User: The target is the bacterial enamine deaminase RidA.

Target sequence: MTAVNPPTLAKAVGYSHAWEVQGGKILYLAGQVAFDKDSKVVGKGNIVAQFRQICENLRAVLQSRAGQMNDIVKLNIFVLDKADYQAHGKEIGAVYREYFGKHYPAMTLVEVKGLYDEDQGCLLEIEGVAILD

Starting binder sequence: SRYLNARVAEEIKRLVREQVPDLFDSDDELQDYVDSFIDALEAGNEDAIAGFAMMFGLSPEEVERFRRKVQ

Co-folded model of the target and the binder:
């Protein structure tokens, strides 16, 4: 797998412009919210705690297939409140590095009007694509 | 000015090395990202500033301090 960051584009900060992949198994990751095993929201009102729980859930999916977080080549991040996400950028960045290290998938981050599970206190949702050997 | 931004760049690089010591593979790479962050601060590009803050491990207070130094 190879990150693709053309010098003719603006510097990609905290993501890659693309990932080139040849071969492997494609793992389509369903959107994760900050649910624990019992579908209870972890970290109500705390976007950093919810980001951490989502990373744990994604890691559990990857590990069930003998994969790792670095196998993820695309993330789509849906937040209810972009300002809240950005205000906690230091803490979210620290959690990100704990799970992804120096790995930066291609990413989309957008503010959305609603999430399916927002009435339970979910603040964000993350889906993605991984490539397994 | 160029000299002011060079001093700000060295301060940011020192802080990034403290907060995220293995973020970049070389000092040239770190310098390139730090220069781009200073450009974003000067332009008032809030989405880019937020992205750099997350990558560099900068608090909102640290971002504001650097914003003032480049203006």

Model: All the structures and binding effects discussed here are computed predictions, not measurements.

User: The binder's Tyr33, in helix 2, rests against target Lys11. How would you characterise the impact of Tyr33Met on the bound state?

Model: The bound state is predicted to be destabilised, so the starting design remains the current lead. The mutant has no reliable placement on the target. A flat aromatic ring may support the lysine's long hydrocarbon stem better than a flexible methionine can.

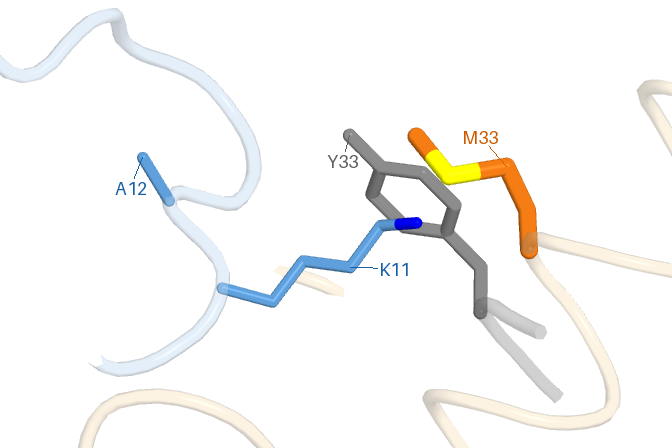
Tyr33Met is shown beside target Lys11 and Ala12, with the old side chain gray, the new one orange and target residues blue. Here and below, any dashes link polar atoms that lie close in one sampled model; the text counts only contacts that most of the models share.

User: Val20, in a binder loop, packs against target Arg97. Is the Val20Trp mutant going to bind the target worse?

Model: Yes, far worse in the prediction, and the substitution is dropped. No dependable bound arrangement emerges. Tryptophan's rigid double ring is probably too large for the space that valine occupies beside the arginine.

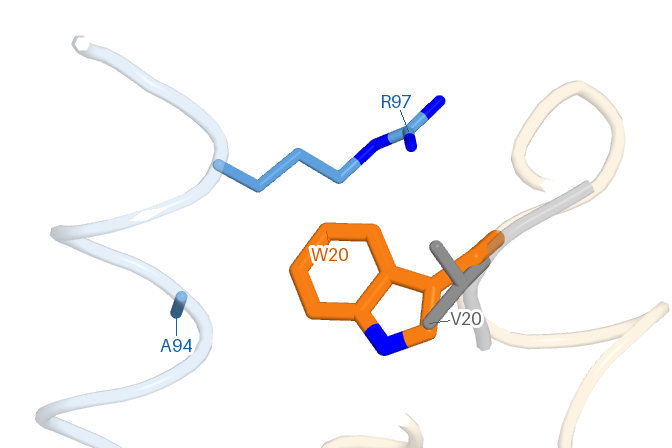
Val20Trp is shown with target Ala94 and Arg97.

User: Binder Asp47, in helix 3, forms a salt bridge with target Lys82 and a hydrogen bond with target Gln86. True or false: Asp47Glu would outperform the current lead in binding.

Model: False, it is expected to underperform, so aspartate stays. The mutant's position on the target is uncertain. Glutamate keeps the charge but adds a methylene group, which may carry the carboxylate past the spot where it can meet both partners.

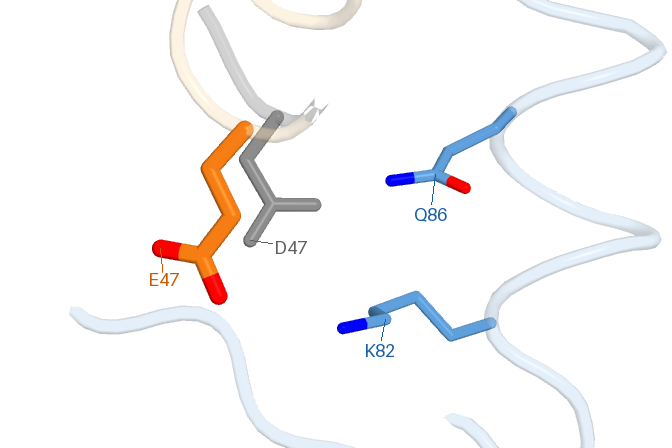
Asp47Glu appears beside target Lys82 and Gln86.

User: The binder's loop residue Asp22 makes a backbone hydrogen bond with target Lys102. What does Asp22Gln do to the bound state?

Model: Its predicted stability is essentially unaltered, and the current lead stands. Glutamine makes the same backbone hydrogen bond, which suggests that this contact does not need a negative side chain.

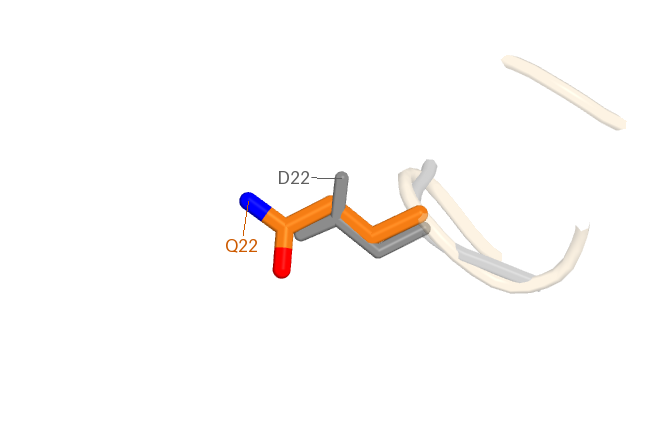
Asp22Gln is shown with no target residue near enough to draw.

User: Binder Asp25, also in a loop, forms a salt bridge with target Lys102. Will Asp25Gly bind worse?

Model: Yes, binding is predicted to weaken, so aspartate is kept. The complex can no longer be modelled with confidence. Glycine removes the charge that pairs with the lysine and may also loosen the loop, and either effect could account for the loss.

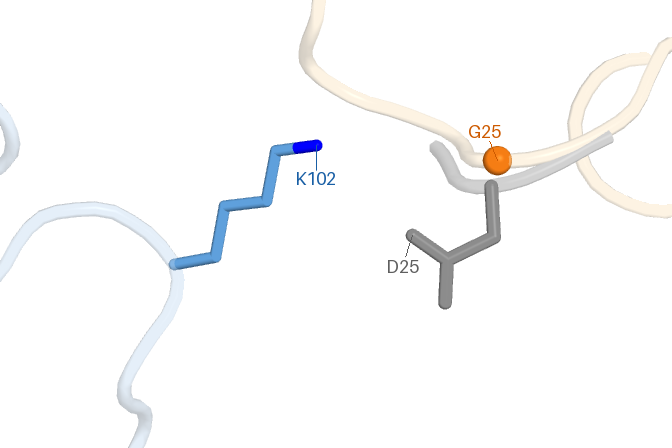
Asp25Gly is drawn with target Lys102.

User: Gly57, in a binder loop, only grazes target Lys90 and Arg97. True or false: Gly57Ala would bind better than the current lead.

Model: False, the two are predicted to tie, and glycine stays. Alanine is just as marginal a neighbour to both residues. There seems to be room for a methyl group here, but little for it to engage.

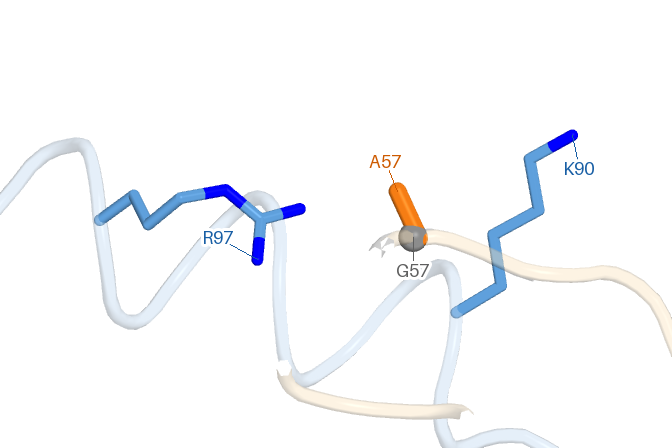
Gly57Ala is shown near target Lys90 and Arg97.

User: Back at binder Tyr33, which lies against target Lys11, how would Tyr33Glu affect the bound state?

Model: It is strongly destabilised in the prediction, so tyrosine is retained. No trustworthy binding geometry appears, although glutamate could in principle pair with lysine. Taken with the methionine result, this suggests that the ring's packing matters, and that a smaller, charged group is an especially poor replacement.

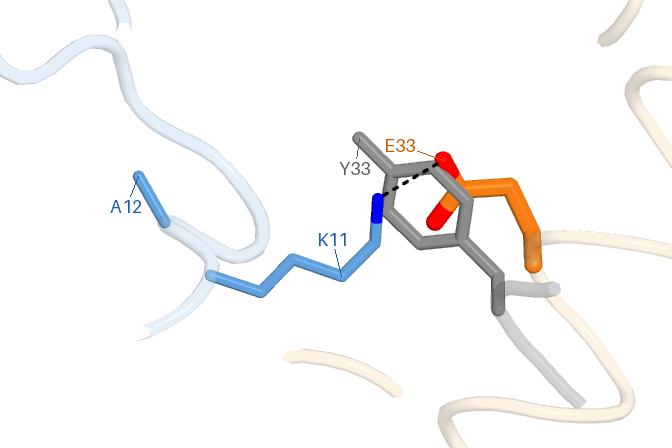
Tyr33Glu appears with target Lys11 and Ala12.

User: Binder Phe52, in helix 3, packs against target Val13. Is Phe52His going to bind worse?

Model: No, it is predicted to bind better, and this mutant becomes the current lead. Histidine keeps the contact with target Val13, and binder Tyr33 now reaches that valine too. The smaller ring may let the two binder side chains settle around it together.

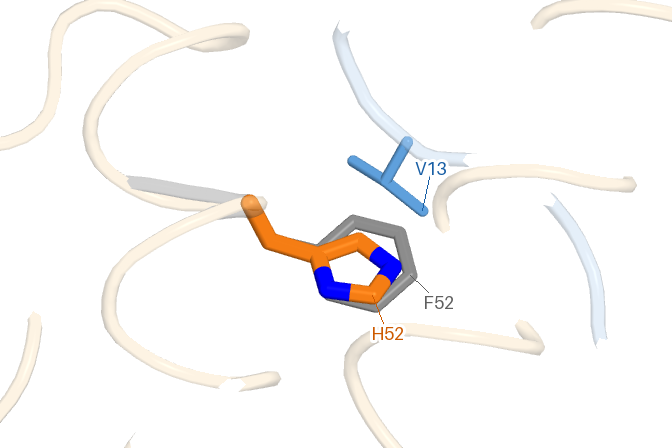
Phe52His is shown beside target Val13.

User: Binder Met55, in helix 3, sits against target Val13 and Tyr104 and makes a backbone hydrogen bond with target Arg97. True or false: Met55Ala would outperform the current lead.

Model: False, its computed binding falls far short, and methionine stays. The mutant finds no convincing seat on the target. Alanine probably cannot span the space between the valine and the tyrosine, leaving a hydrophobic patch unfilled.

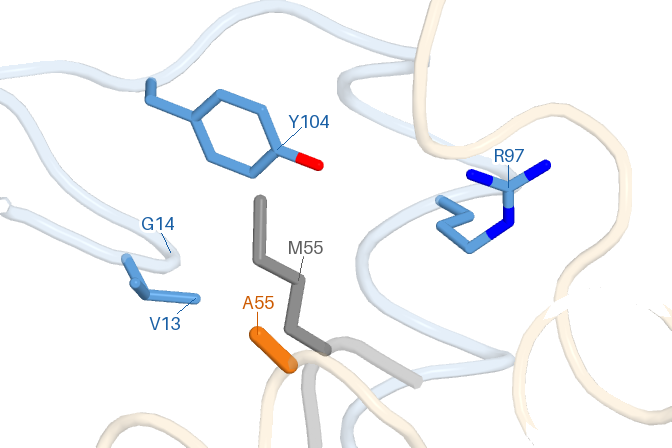
Met55Ala is drawn among target Val13, Gly14, Arg97 and Tyr104.

User: Next door, binder Met54 contacts target Tyr85, Gly89 and Ile92, with a backbone hydrogen bond to target Arg97. How would you characterise the impact of Met54Gln?

Model: The bound state is predicted to be stabilised, so Met54Gln joins Phe52His in the current lead. Glutamine keeps the backbone bond and lies against target Gly89 and Gly93, giving up the tyrosine and isoleucine contacts. Glycines leave the backbone of that target helix exposed, which may suit a polar amide, though no new hydrogen bond appears to confirm this.

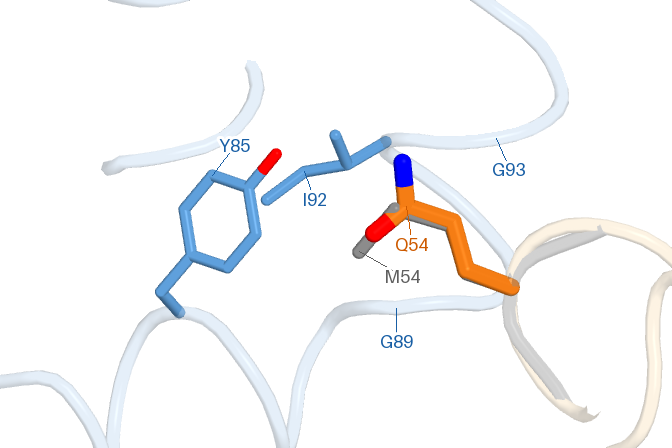
Met54Gln is shown with target Tyr85, Gly89, Ile92 and Gly93.

User: Binder Asp22 still has its backbone hydrogen bond with target Lys102. Would Asp22Pro bind worse?

Model: Yes, much worse by prediction, and it is set aside. Its bound geometry is unresolved. Since glutamine is tolerated here, the likely problem is specific to proline, whose ring restricts the backbone and removes its amide hydrogen, possibly reshaping the loop.

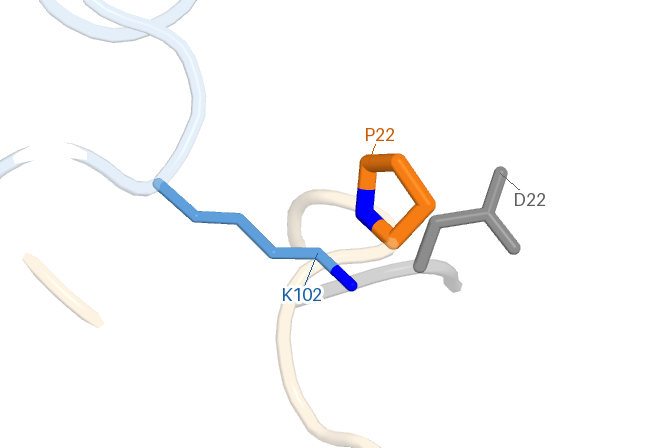
Asp22Pro is laid onto the earlier design's pose, beside target Lys102.

User: The binder's loop residue Phe24 has no consistent contact with the target. True or false: Phe24Ile would bind better than the current lead.

Model: False, it is modelled as the weaker binder, so phenylalanine remains. Isoleucine makes no lasting target contact either, so the contacts do not explain the result. The ring might help hold the binder's own loop in shape.

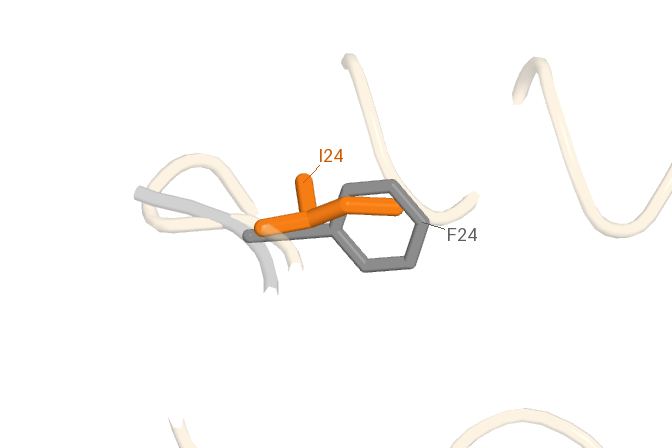
Phe24Ile is shown without target residues, none being close enough to draw.

User: What would Met55Lys do to the bound state, given that binder Met55 touches target Val13 and Tyr104 and has a backbone hydrogen bond with target Arg97?

Model: The prediction is a large destabilisation, and the current lead is unchanged. The mutant cannot be placed reliably. Lysine has the reach that alanine lacks, but it would bring a positive charge into a hydrophobic patch beside an arginine. The site appears to need both length and nonpolar character.

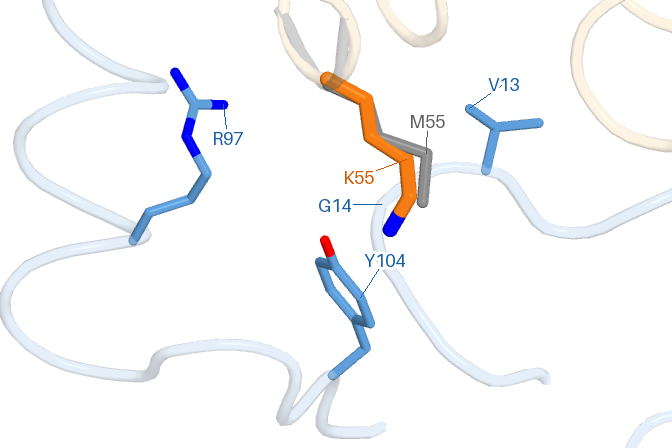
Met55Lys is overlaid on the earlier design's pose, with target Val13, Gly14, Arg97 and Tyr104.

User: Leu23, in a binder loop, just brushes target Lys102 and Tyr104. Is Leu23Ile going to bind worse?

Model: No, about equally according to the prediction, and leucine is kept. Isoleucine packs against target Arg97, while binder Asp22 loses its backbone hydrogen bond with target Lys102. The gain and the loss may roughly cancel.

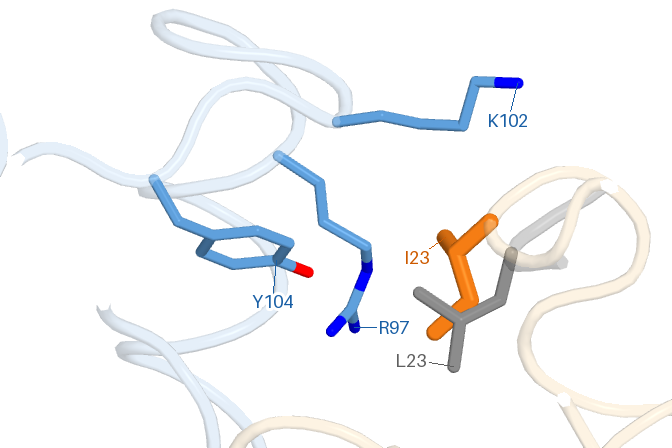
Leu23Ile appears with target Arg97, Lys102 and Tyr104.

User: Binder His52 rests on target Val13. True or false: the reversion His52Phe, with binder Gln54 now present, would outperform the current lead.

Model: False, it is predicted to underperform, so histidine stays. Phenylalanine still touches the valine, and binder Asp32 gains a salt bridge with target Lys11. However, binder Tyr33 loses its contact with target Val13, and binder Asp22 loses its backbone bond with target Lys102. This supports the idea that histidine helps through the contacts it allows other residues to make.

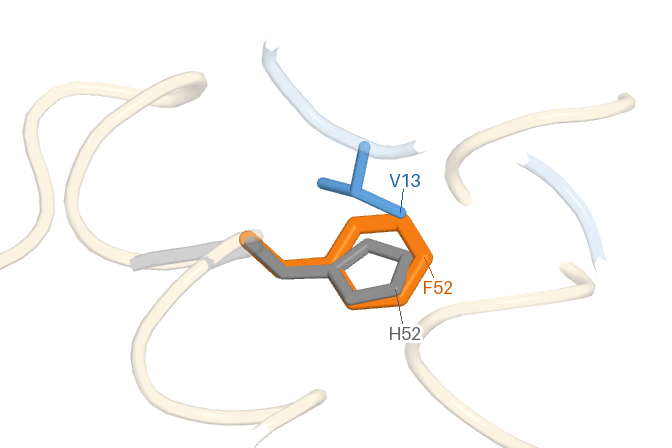
His52Phe is drawn next to target Val13.

User: Binder Val20 leans on target Arg97. How does Val20Tyr affect the bound state?

Model: Its computed stability is about the same, so the substitution is not adopted. Tyrosine also lies against the arginine. A single ring seems to fit where tryptophan's double ring may not, although the tryptophan mutant comes from the starting design, which makes the comparison imperfect.

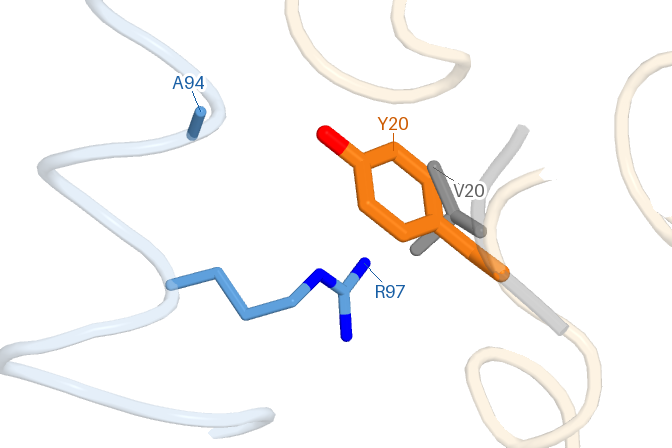
Val20Tyr is shown near target Ala94 and Arg97.

User: At that same contact between binder Val20 and target Arg97, will Val20Ile bind worse?

Model: No, better binding is predicted, and Val20Ile is carried into the current lead alongside Phe52His and Met54Gln. Isoleucine packs against the same arginine and gains no new partner. Its extra carbon may simply fit more snugly along the nonpolar part of that side chain.

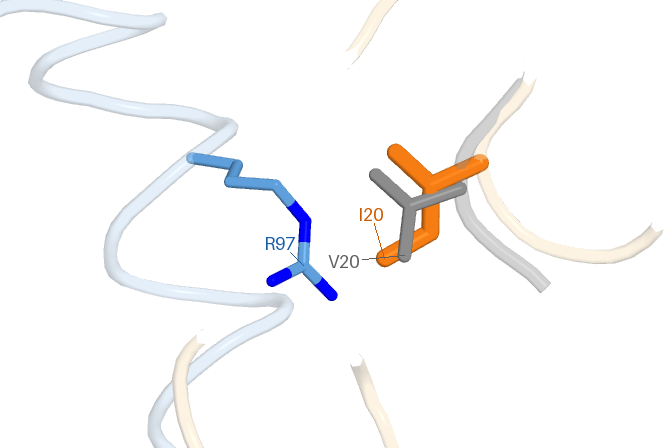
Val20Ile appears beside target Arg97.

User: Binder Ile20 now supplies the packing against target Arg97. True or false: Ile20Leu would outperform the current lead.

Model: False, a tie is expected, and isoleucine stays. Leucine preserves the arginine contact. The two are the same size and branch differently, so moderate hydrophobic bulk seems to matter more here than the branch point.

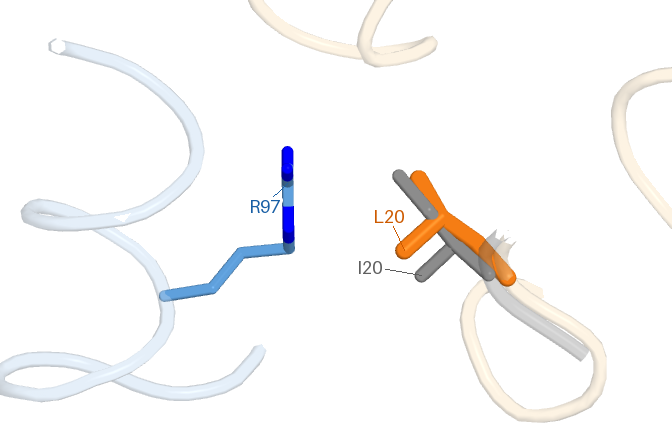
Ile20Leu is drawn with target Arg97.

User: Which design comes out best overall?

Model: It is the one carrying Val20Ile, Phe52His and Met54Gln. It is predicted to bind far better than the starting design, and its interface is modelled with confidence.

Final binder sequence: SRYLNARVAEEIKRLVREQIPDLFDSDDELQDYVDSFIDALEAGNEDAIAGHAQMFGLSPEEVERFRRKVQ

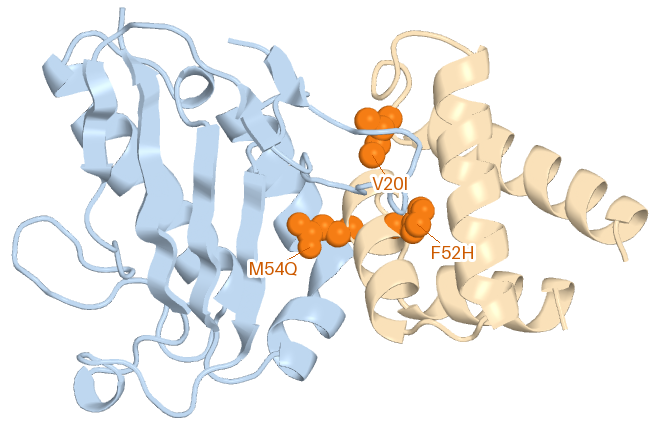
The whole final complex is shown with the target pale blue, the binder pale orange and the side chains that differ from the start as orange spheres.

User: What does this target want from a binder?

Model: The predictions favor nonpolar packing around target Val13 and Tyr104, supported by acidic residues that pair with the target's lysines. On binder helix 3, they favor a long, uncharged methionine at 55, histidine over phenylalanine at 52, and glutamine over methionine at 54, facing target Gly89 and Gly93. Binder positions 54 and 55 also make backbone hydrogen bonds with target Arg97. A short aspartate at binder position 47 meets target Lys82 and Gln86, and binder Ala50 rests against that same glutamine.

On binder helix 2, they favor the aromatic Tyr33, which touches target Lys11 and Val13. In the preceding loop, they favor isoleucine or leucine at 20 against target Arg97, aspartate at 25 to pair with target Lys102, and phenylalanine at 24 despite its lack of a steady target contact. Binder position 22 accepts either aspartate or glutamine.

The binder substitutions with the largest predicted costs are tryptophan at 20, proline at 22, glutamate at 33, and alanine or lysine at 55. The predictions also argue against isoleucine at 24, glycine at 25, methionine at 33, and even the conservative change to glutamate at 47.